# Mutating an antibody Fv against Drosophila Pdzd8

The target is PDZ domain-containing protein 8 (Pdzd8) from Drosophila melanogaster.

Target sequence (residues cited without a prefix): HQESLRRASALVSLNFVMQFLFHEFKNSNRVRKWFYRKLSIELDELISKTTTGKLLDKLTIKELELGDQFPDVKSLSVHNVELDKDEQRIENLDLLLDINYVGNFTTSIDADMVLGKKGSITLRVKQLSGMARLQFTRKPYTHWSISFLGDPELILDIESKYQGRQMQSNITNLISNQIRKAVRRKHTLPNYKLRYKP

Starting Fv (H: for heavy, L: for light, each chain numbered sequentially): VH: QVQLVQSGAEVKKPGASVKVSCKASGGTFSNYAIHWVRQAPGQGLEWIGYIIPLFGITHYNQKFKNRVTMTRDTSTSTAYMELSRLRSEDTAVYYCARGSYDSSGYEYFDYWGQGTTLTVSS VL: DIQMTQSPSSLSASVGDRVTITCKASQSVHYSGDSYMNWYQQKPGKAPKLLIYAASSLQSGVPSRFSGSGSGTDFTLTISPVQAEDFATYYCQQSYNDPYTFGAGTKLELK

Predicted starting complex, target first:
């Protein structure tokens, strides 16, 4: 009873600290550049993997808002810890996190299409929830990686325009289908782990 | 009422090409995906690919990628599938189907054409 | 490619029976609240007709005696009670990954 209360208190403290750090740093140029770079990589992969890319001249990220909240950690466990031979540094750290995100991450992407046509998409993440594996390793180089152990709950709000006009619902639903499929391919094991450097 | 009407039966020799049409009526055409599915005699169903007429975007099952071409004519609300370098194993009924999407982006095939029989024999 | 294993390949039933057809995918077809499994009915000489999409959603105009269930890899189509017009071949189909694939079919015949 007392140990479970200590664990609950530790999670509350962790979530408080992470929310505090998130709000202190979410508007820094370094953090924003990091997210722009990661999103650009994902967009480039999306274009190269779909027939939609044949129609695009240029994608521009017009807006990137990190939202109102950092993901809430409902549980955290250390799956594996490895130290170097001198036991001075962590060589590998493997964490399992049960996360719930409702922070409304938002991005707006403009597309310049062939024949001078223009489109835009605004994507908002309403919910992202699931069991994630967060790994730190120093080999072959120091980095973190993150992936979901199964299909996460992912709820998106998508608005799309073509030539400045709101697209019809079936067209927007079709675009939503294609985006969800692409995101699923990239972020769920066994298909992919997203790696990042600190 | 939405209806998909396909072109008539075809008999072809090996090495030839065939072009099957799928004309939509009674509703909008360009806002949906048009899928092509075939069924060999006594066999199950095999997905070939789709076209999105509004954008002209196509996606093909890799099995057919070198031999299939899908096009559309939006003025006549007609989708086309052309299969080249025909073989006897291409003998099948070819169906078109309209892909609709629910609000979450889930695709479902709400209307099907009547089918076009292709026979490939020497 | 995702393999779809349907069983049984055929079965016989009388009008009024409860019939269950199963479909197993070689990998999970679930994503973000949706199971990407569809069921079709096909009568000889006719195009397939959609019965169930997203594992359990009944298509408009399809009688409520058809129901679908399951998630992940294991899916079931249930017909109860079977009617005379239900004698046909039934196919499952995944729309999770390209290429979309169908089961080999289950023929429902009058006993």
């Amino acid at each position: 009873h007392q140990e479970s209360l200590r664990r609950a208190s530790a999670l509350v403290s962790l979530n408080f600290v992470m929310q505090f750090l998130f709000h202190e740093f979410k508007n820094s140029n370094r953090v924003r550049k990091w997210f722009y770079r990661k999103l650009s990589i994902e967009l480039d992969e999306l274009i190269s993997k779909t027939t939609t890319g044949k129609l695009l001249d240029k994608l521009t990220i017009k807006e990137l808002e990190l939202g109102d909240q950092f993901p809430d950690v409902k549980s955290l466990s250390v799956h594996n810890v490895e130290l170097d031979k001198d036991e001075q540094r962590i060589e590998n750290l493997d964490l399992l996190l049960d996360i719930n995100y409702v922070g409304n991450f938002t991005t707006s992407i403009d597309a310049d299409m062939v024949l001078g046509k223009k489109g835009s998409i605004t994507l908002r993440v309403k919910q992202l929830s699931g069991m994630a594996r967060l790994q730190f390793t120093r080999k072959p180089y120091t980095h973190w990686s993150i992936s979901f152990l199964g299909d996460p709950e992912l709820i998106l709000d998508i608005e799309s325009k073509y030539q400045g006009r709101q697209m019809q619902s079936n067209i927007t639903n079709l675009i939503s289908n294609q985006i969800r499929k692409a995101v699923r391919r990239k972020h769920t094991l066994p298909n992919y782990k997203l790696r990042y450097k600190p | 009422q939405v209806q998909l009407v396909q072109s008539g039966a075809e008999v072809k020799k090996p090495g030839a090409s065939v072009k099957v049409s799928c004309k939509a009526s009674g509703g909008t055409f360009s806002n949906y995906a048009i899928h092509w599915v075939r069924q060999a005699p006594g066999q199950g169903l095999e997905w070939i690919g789709y076209i999105i007429p509004l954008f002209g975007i196509t996606h093909y099952n890799q099995k057919f990628k070198n031999r299939v071409t899908m096009t559309r004519d939006t003025s006549t609300s007609t989708a086309y599938m052309e299969l080249s370098r025909l073989r006897s194993e291409d003998t099948a009924v070819y169906y078109c189907a309209r892909g609709s999407y629910d609000s979450s982006g889930y695709e479902y095939f709400d209307y099907w054409g009547q089918g076009t029989t292709l026979t490939v024999s020497s | 490619d995702i393999q779809m294993t349907q069983s049984p390949s055929s079965l016989s039933a009388s009008v009024g029976d409860r019939v269950t057809i199963t479909c197993k995918a070689s990998q999970s077809v679930h994503y973000s609240g949706d199971s990407y499994m569809n069921w079709y009915q096909q009568k000889p000489g006719k195009a397939p007709k959609l019965l169930i999409y997203a594992a359990s959603s009944l298509q408009s105009g399809v009688p409520s005696r058809f129901s679908g269930s399951g998630s992940g890899t294991d899916f079931t189509l249930t017909i109860s009670p079977v009617q005379a017009e239900d004698f046909a071949t039934y196919y499952c189909q995944q729309s999770y990954n390209d290429p979309y694939t169908f089961g080999a079919g289950t023929k429902l015949e009058l006993k």

All structures and outcomes here come from computational prediction, not from an assay.

## The heavy-chain loops and CDR-L1

Under H:F55W, the predicted affinity does not move. The mutation enlarges an aromatic ring in CDR-H2, but neither the starting Fv nor this mutant docks convincingly, so there are no contacts to compare.

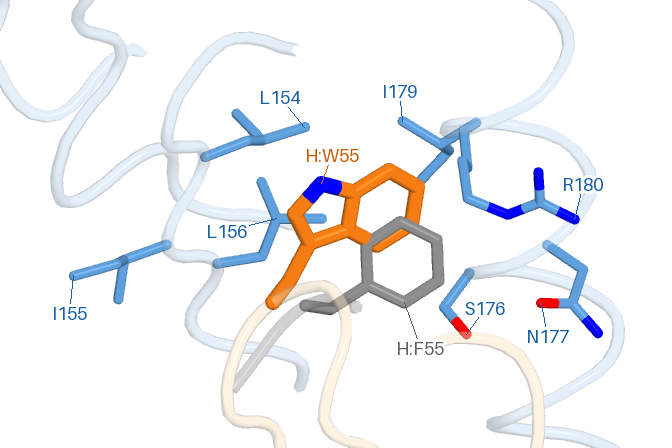
H:F55W near Leu154, Ser176 and Arg180, with the parent overlaid on the mutant's pose, the old side chain gray, the new one orange and target residues blue. The close-ups each come from a single predicted structure, whose polar contacts are dashed; the text follows the consensus of the predictions, so the two can differ.

The H:Y101S variant's modelled grip is no tighter or looser than before. Removing this CDR-H3 ring leaves the placement just as uncertain, and the starting Fv remains the parent.

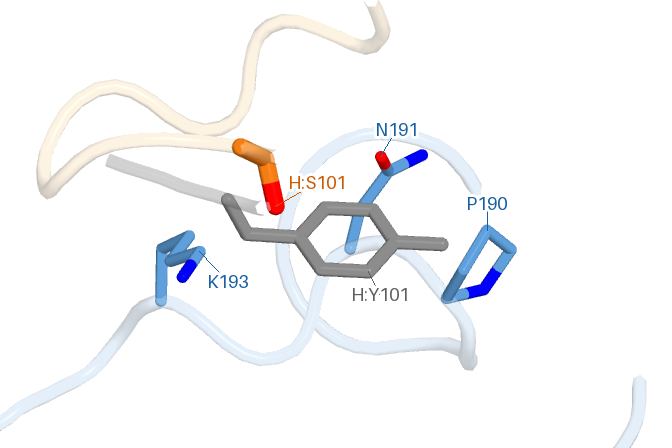
H:Y101S near Pro190, Asn191 and Lys193, with the parent overlaid on the mutant's pose.

Here's my read on H:F55W with L:H30R: probably a large gain in predicted affinity. The Fv now has a credible pose. H:Trp55 lies against Met113, Tyr162, Met167, Ile171 and Ile175, a hydrophobic patch well suited to a broad indole ring, while L:Arg30 in CDR-L1 forms a salt bridge with Asp151.

Since the tryptophan alone does not help, the arginine evidently matters, though whether it would suffice alone is untested. This double mutant becomes the parent.

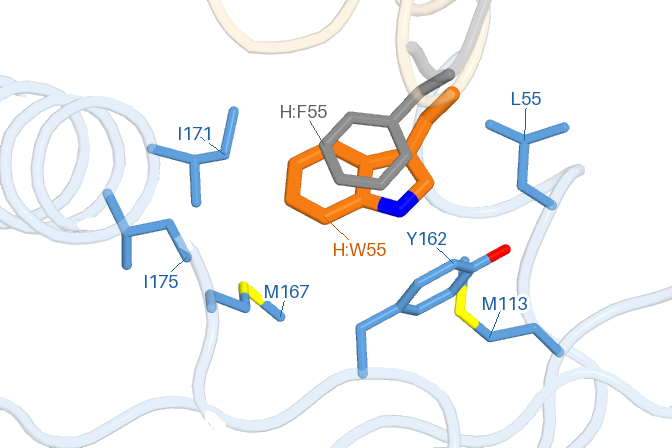
H:F55W among Leu55, Met113, Tyr162, Met167, Ile171 and Ile175.

With H:D102T, the computed affinity moves downward. In the parent, H:Asp102 of CDR-H3 makes a backbone hydrogen bond to Asn173. The mutant docks differently, with its threonine only grazing Ile41. A β-branched residue may disfavor the loop shape behind that bond, or the lost charge may matter. The aspartate stays.

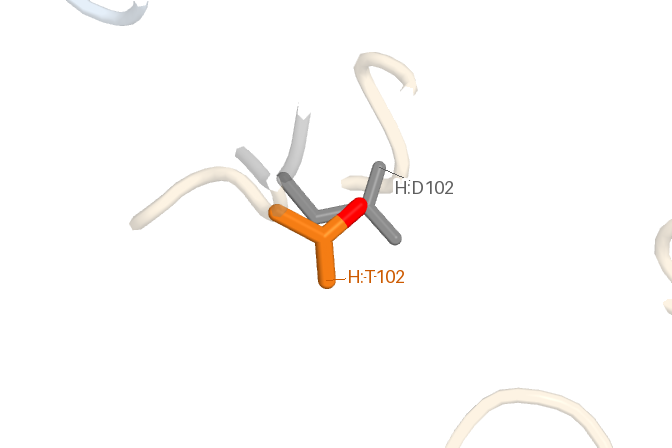
H:D102T with the parent overlaid on the mutant's pose and no target residue near enough to draw.

The variant with H:S103W and L:R30Y has a far looser predicted grip. H:Ser103 in CDR-H3 only brushes Asn173 in the parent and L:Arg30 pairs with Asp151, whereas the mutant cannot be placed reliably. Tyrosine cannot replace the salt bridge, which is my main suspect, but the tryptophan could also crowd the interface. Neither mutation is kept.

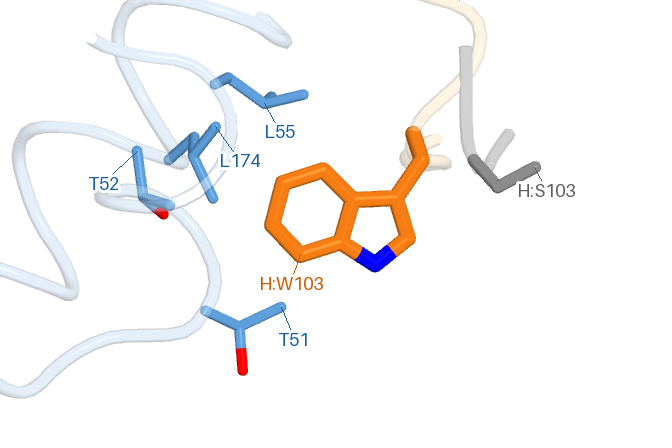
H:S103W near Thr51, Thr52, Leu55 and Leu174, with the parent overlaid on the mutant's pose.

## Aromatic contacts and the CDR-H1 edge

My read on H:I57F with L:Y31F is a probable gain in modelled affinity. In CDR-H2, H:Ile57 touches Thr52 and Leu55, while its replacement touches only Thr52 in this model. In CDR-L1, L:Phe31 keeps the tyrosine's packing against Pro152, Arg180 and Arg184, adds Leu154 and Val183, and makes a backbone hydrogen bond to Asp151. Dropping the hydroxyl plausibly lets the ring settle against those nonpolar side chains.

Elsewhere, H:Thr58 gains a hydrogen bond to Thr51, H:Ser104 and L:Ser32 gain bonds to Arg180, and H:Trp55 loses Tyr162. Both mutations go forward, though their contributions cannot be separated.

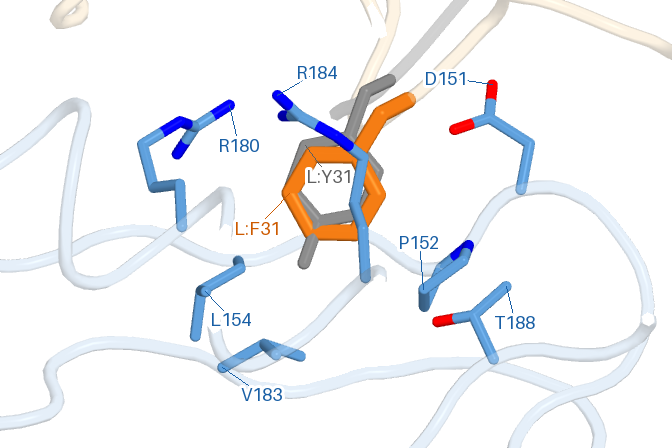
L:Y31F beside Asp151, Pro152, Leu154, Arg180, Val183 and Arg184.

Under H:N31S, L:F31W and L:S95N, the expected affinity stays about level. H:Ser31 in CDR-H1 still contacts Asn170 and Ile171 but loses the asparagine's hold on Gln168. L:Trp31 retains the phenylalanine's packing and reaches Thr188, gaining a hydrogen bond there while losing the one to Asp151. In CDR-L3, L:Asn95 skims Arg184 just as the serine does. The site around L:Phe31 seems to have room for a larger ring, but the combination offers no advantage and is dropped.

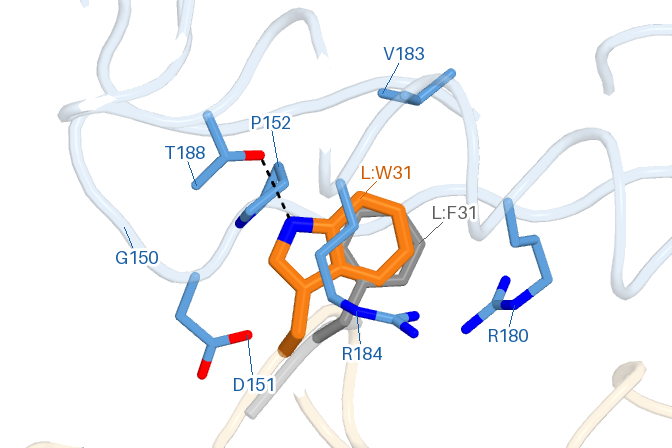
L:F31W beside Asp151, Pro152, Arg180, Val183, Arg184 and Thr188.

With H:N31S alone, the computed grip is essentially unchanged. Serine preserves the hydrogen bond to Gln168, the backbone bond to Asn170 and the contact with Ile171, so either small polar residue appears to serve. The parent keeps its asparagine.

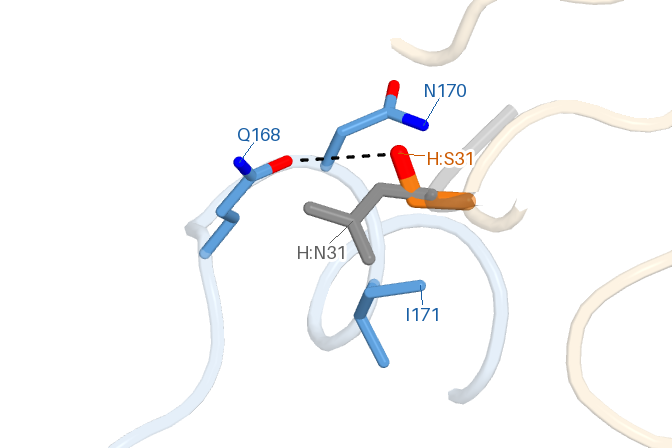
H:N31S next to Gln168, Asn170 and Ile171.

I read H:T28D as probably a slight gain in predicted affinity. Both residues sit in CDR-H1 and hardly reach Gln168. Elsewhere, H:Trp55 recovers Tyr162 and H:Asn31 loses its hydrogen bond to Gln168. The contacts don't really explain the improvement, but H:Asp28 joins the parent.

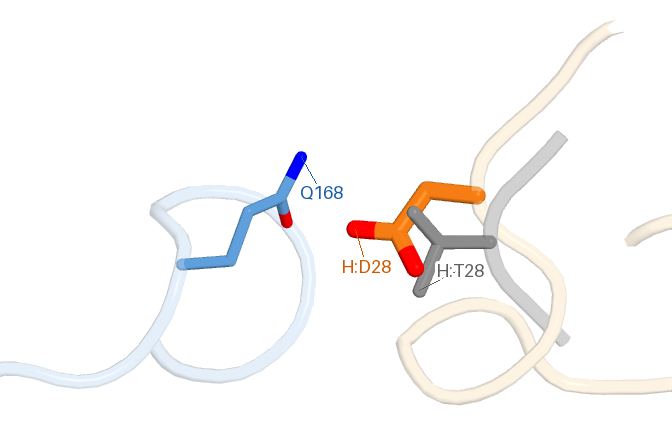
H:T28D next to Gln168.

## The flanks of CDR-H2 and the polar light-chain contacts

Under H:S30T, H:L54I and H:T58P, the modelled affinity holds about steady. Neither H:Ser30 nor its replacement has a stable target contact, and H:Ile54 rests on Tyr162 as the leucine does. H:Pro58 gives up the threonine's backbone bond to Thr51 and only grazes Thr52, while L:Tyr100 gains packing against Lys181. The Thr51 bond may be dispensable, or its loss may be offset. The parent is unchanged.

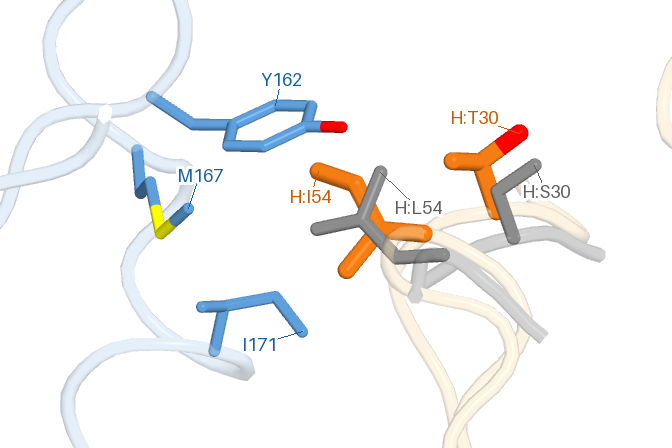
H:L54I and H:S30T with Tyr162, Met167 and Ile171.

The L:S32E variant's predicted grip is far looser than before. L:Ser32 in CDR-L1 fits closely where a target loop runs into a strand, touching Glu153 and making backbone-mediated hydrogen bonds with Asp151, Pro152 and Leu154. With glutamate, no dependable pose remains. The longer side chain probably does not fit, and it would bring negative charge next to Asp151 and Glu153. The serine stays.

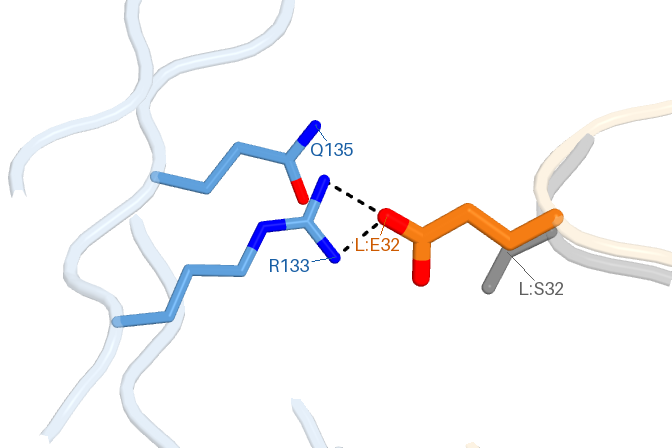
L:S32E near Arg133 and Gln135, with the parent overlaid on the mutant's pose.

Here's my read on H:S30T, H:L54I and L:N97D: probably no real difference in computed affinity. H:Thr30 now brushes Ile171, and H:Ile54 adds Met167 to the leucine's Tyr162 contact. In CDR-L3, L:Asn97 only skirts Lys181, Arg184 and Arg185, whereas aspartate forms a salt bridge with Arg185. Another bridge appears between L:Asp34 and Arg180. Such pairs may barely repay the cost of stripping water from their charges. None of these mutations is kept.

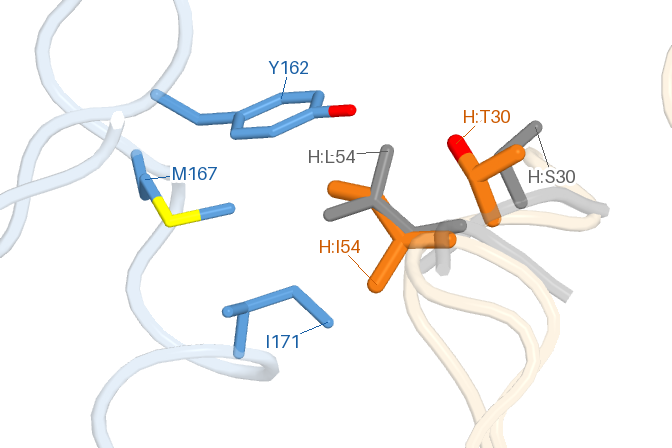
H:L54I and H:S30T beside Tyr162, Met167 and Ile171.

Under H:H59N with L:N97D, the predicted affinity does not move appreciably. Neither H:His59 in CDR-H2 nor the asparagine engages the target steadily. L:Asp97 again bridges to Arg185, while H:Tyr50 loses its bond to Gln178 and H:Leu54 loses Tyr162. In both combinations, then, the Arg185 bridge comes without a net benefit, and the parent stands.

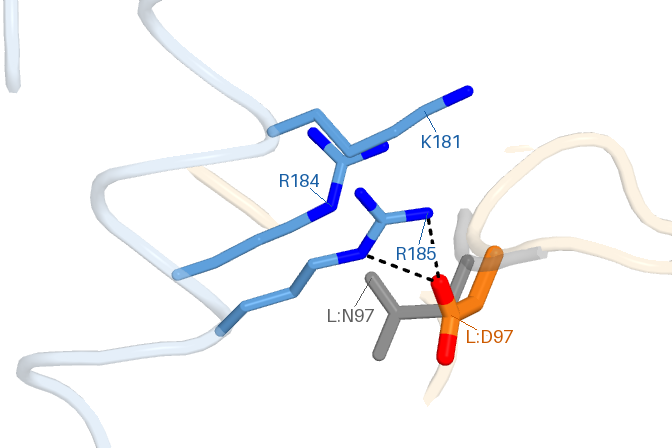
L:N97D facing Lys181, Arg184 and Arg185.

## CDR-H1 and the heavy framework

The variant with H:D28T, H:N31S and H:K65E has a looser modelled grip. H:Thr28 lacks the aspartate's faint contact with Gln168. H:Ser31 also loses Gln168, but keeps the backbone bond to Asn170, adds another bond there and touches Ile171. Neither framework H:Lys65 nor the glutamate has a steady target contact. The pose shifts, moving H:Trp55 off Met113 and Tyr162 and onto Leu56 and Leu174.

H:N31S alone is neutral on an earlier parent, so I suspect the undoing of the slight H:Asp28 gain, an indirect effect of the charge reversal, or the combination. All three are discarded.

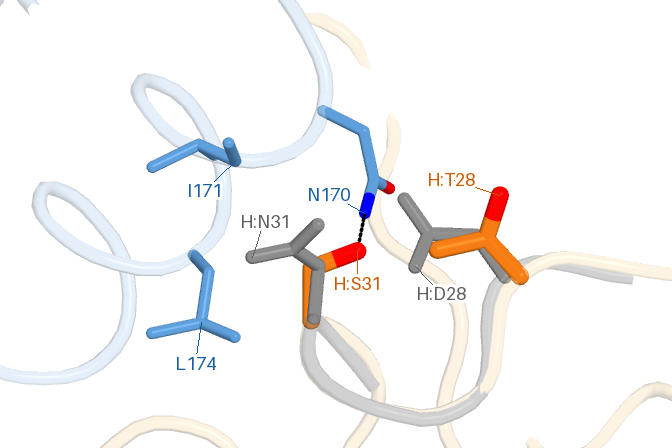
H:N31S and H:D28T near Asn170, Ile171 and Leu174, with the parent overlaid on the mutant's pose.

## The whole interface

The best design carries H:T28D, H:F55W, H:I57F, L:H30R and L:Y31F. It is predicted to bind far better than the starting Fv, with moderate confidence in the interface.

Final sequence: VH: QVQLVQSGAEVKKPGASVKVSCKASGGDFSNYAIHWVRQAPGQGLEWIGYIIPLWGFTHYNQKFKNRVTMTRDTSTSTAYMELSRLRSEDTAVYYCARGSYDSSGYEYFDYWGQGTTLTVSS VL: DIQMTQSPSSLSASVGDRVTITCKASQSVRFSGDSYMNWYQQKPGKAPKLLIYAASSLQSGVPSRFSGSGSGTDFTLTISPVQAEDFATYYCQQSYNDPYTFGAGTKLELK

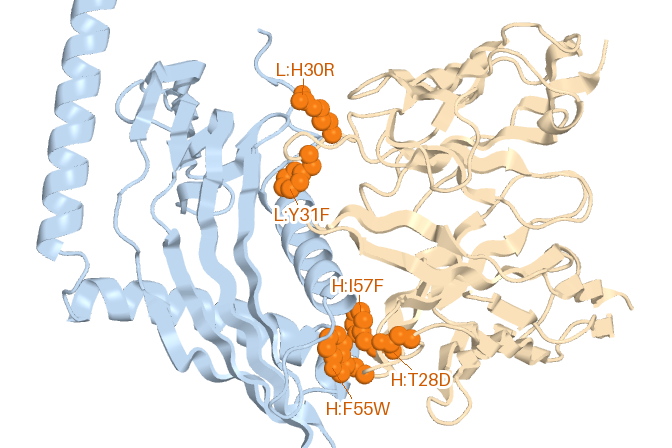
The final complex, with the target pale blue, the binder pale orange and side chains that differ from the start as orange spheres.

The predictions favor a binder that holds two patches and the helix running between them. At one patch, H:Trp55 covers the hydrophobic surface around Met113, Tyr162 and Ile171, supported by an aliphatic residue like H:Leu54 and by H:Phe57 against Thr52 and Leu55. At the other, the models favor positive L:Arg30 opposite Asp151, aromatic L:Phe31 against Leu154 and Val183, and small L:Ser32 beside the target backbone. Along the helix, H:Tyr101, H:Asp102 and H:Gly105 make backbone hydrogen bonds to the row of Asn170, Asn173 and Asn177, and L:Asp98 pairs with Lys181.

The models argue against glutamate in place of L:Ser32, threonine in place of H:Asp102, and losing L:Arg30 while adding bulk at H:Ser103. At the margins they slightly prefer H:Asp28 and accept conservative swaps, but show no clear reward for an extra salt bridge to Arg185.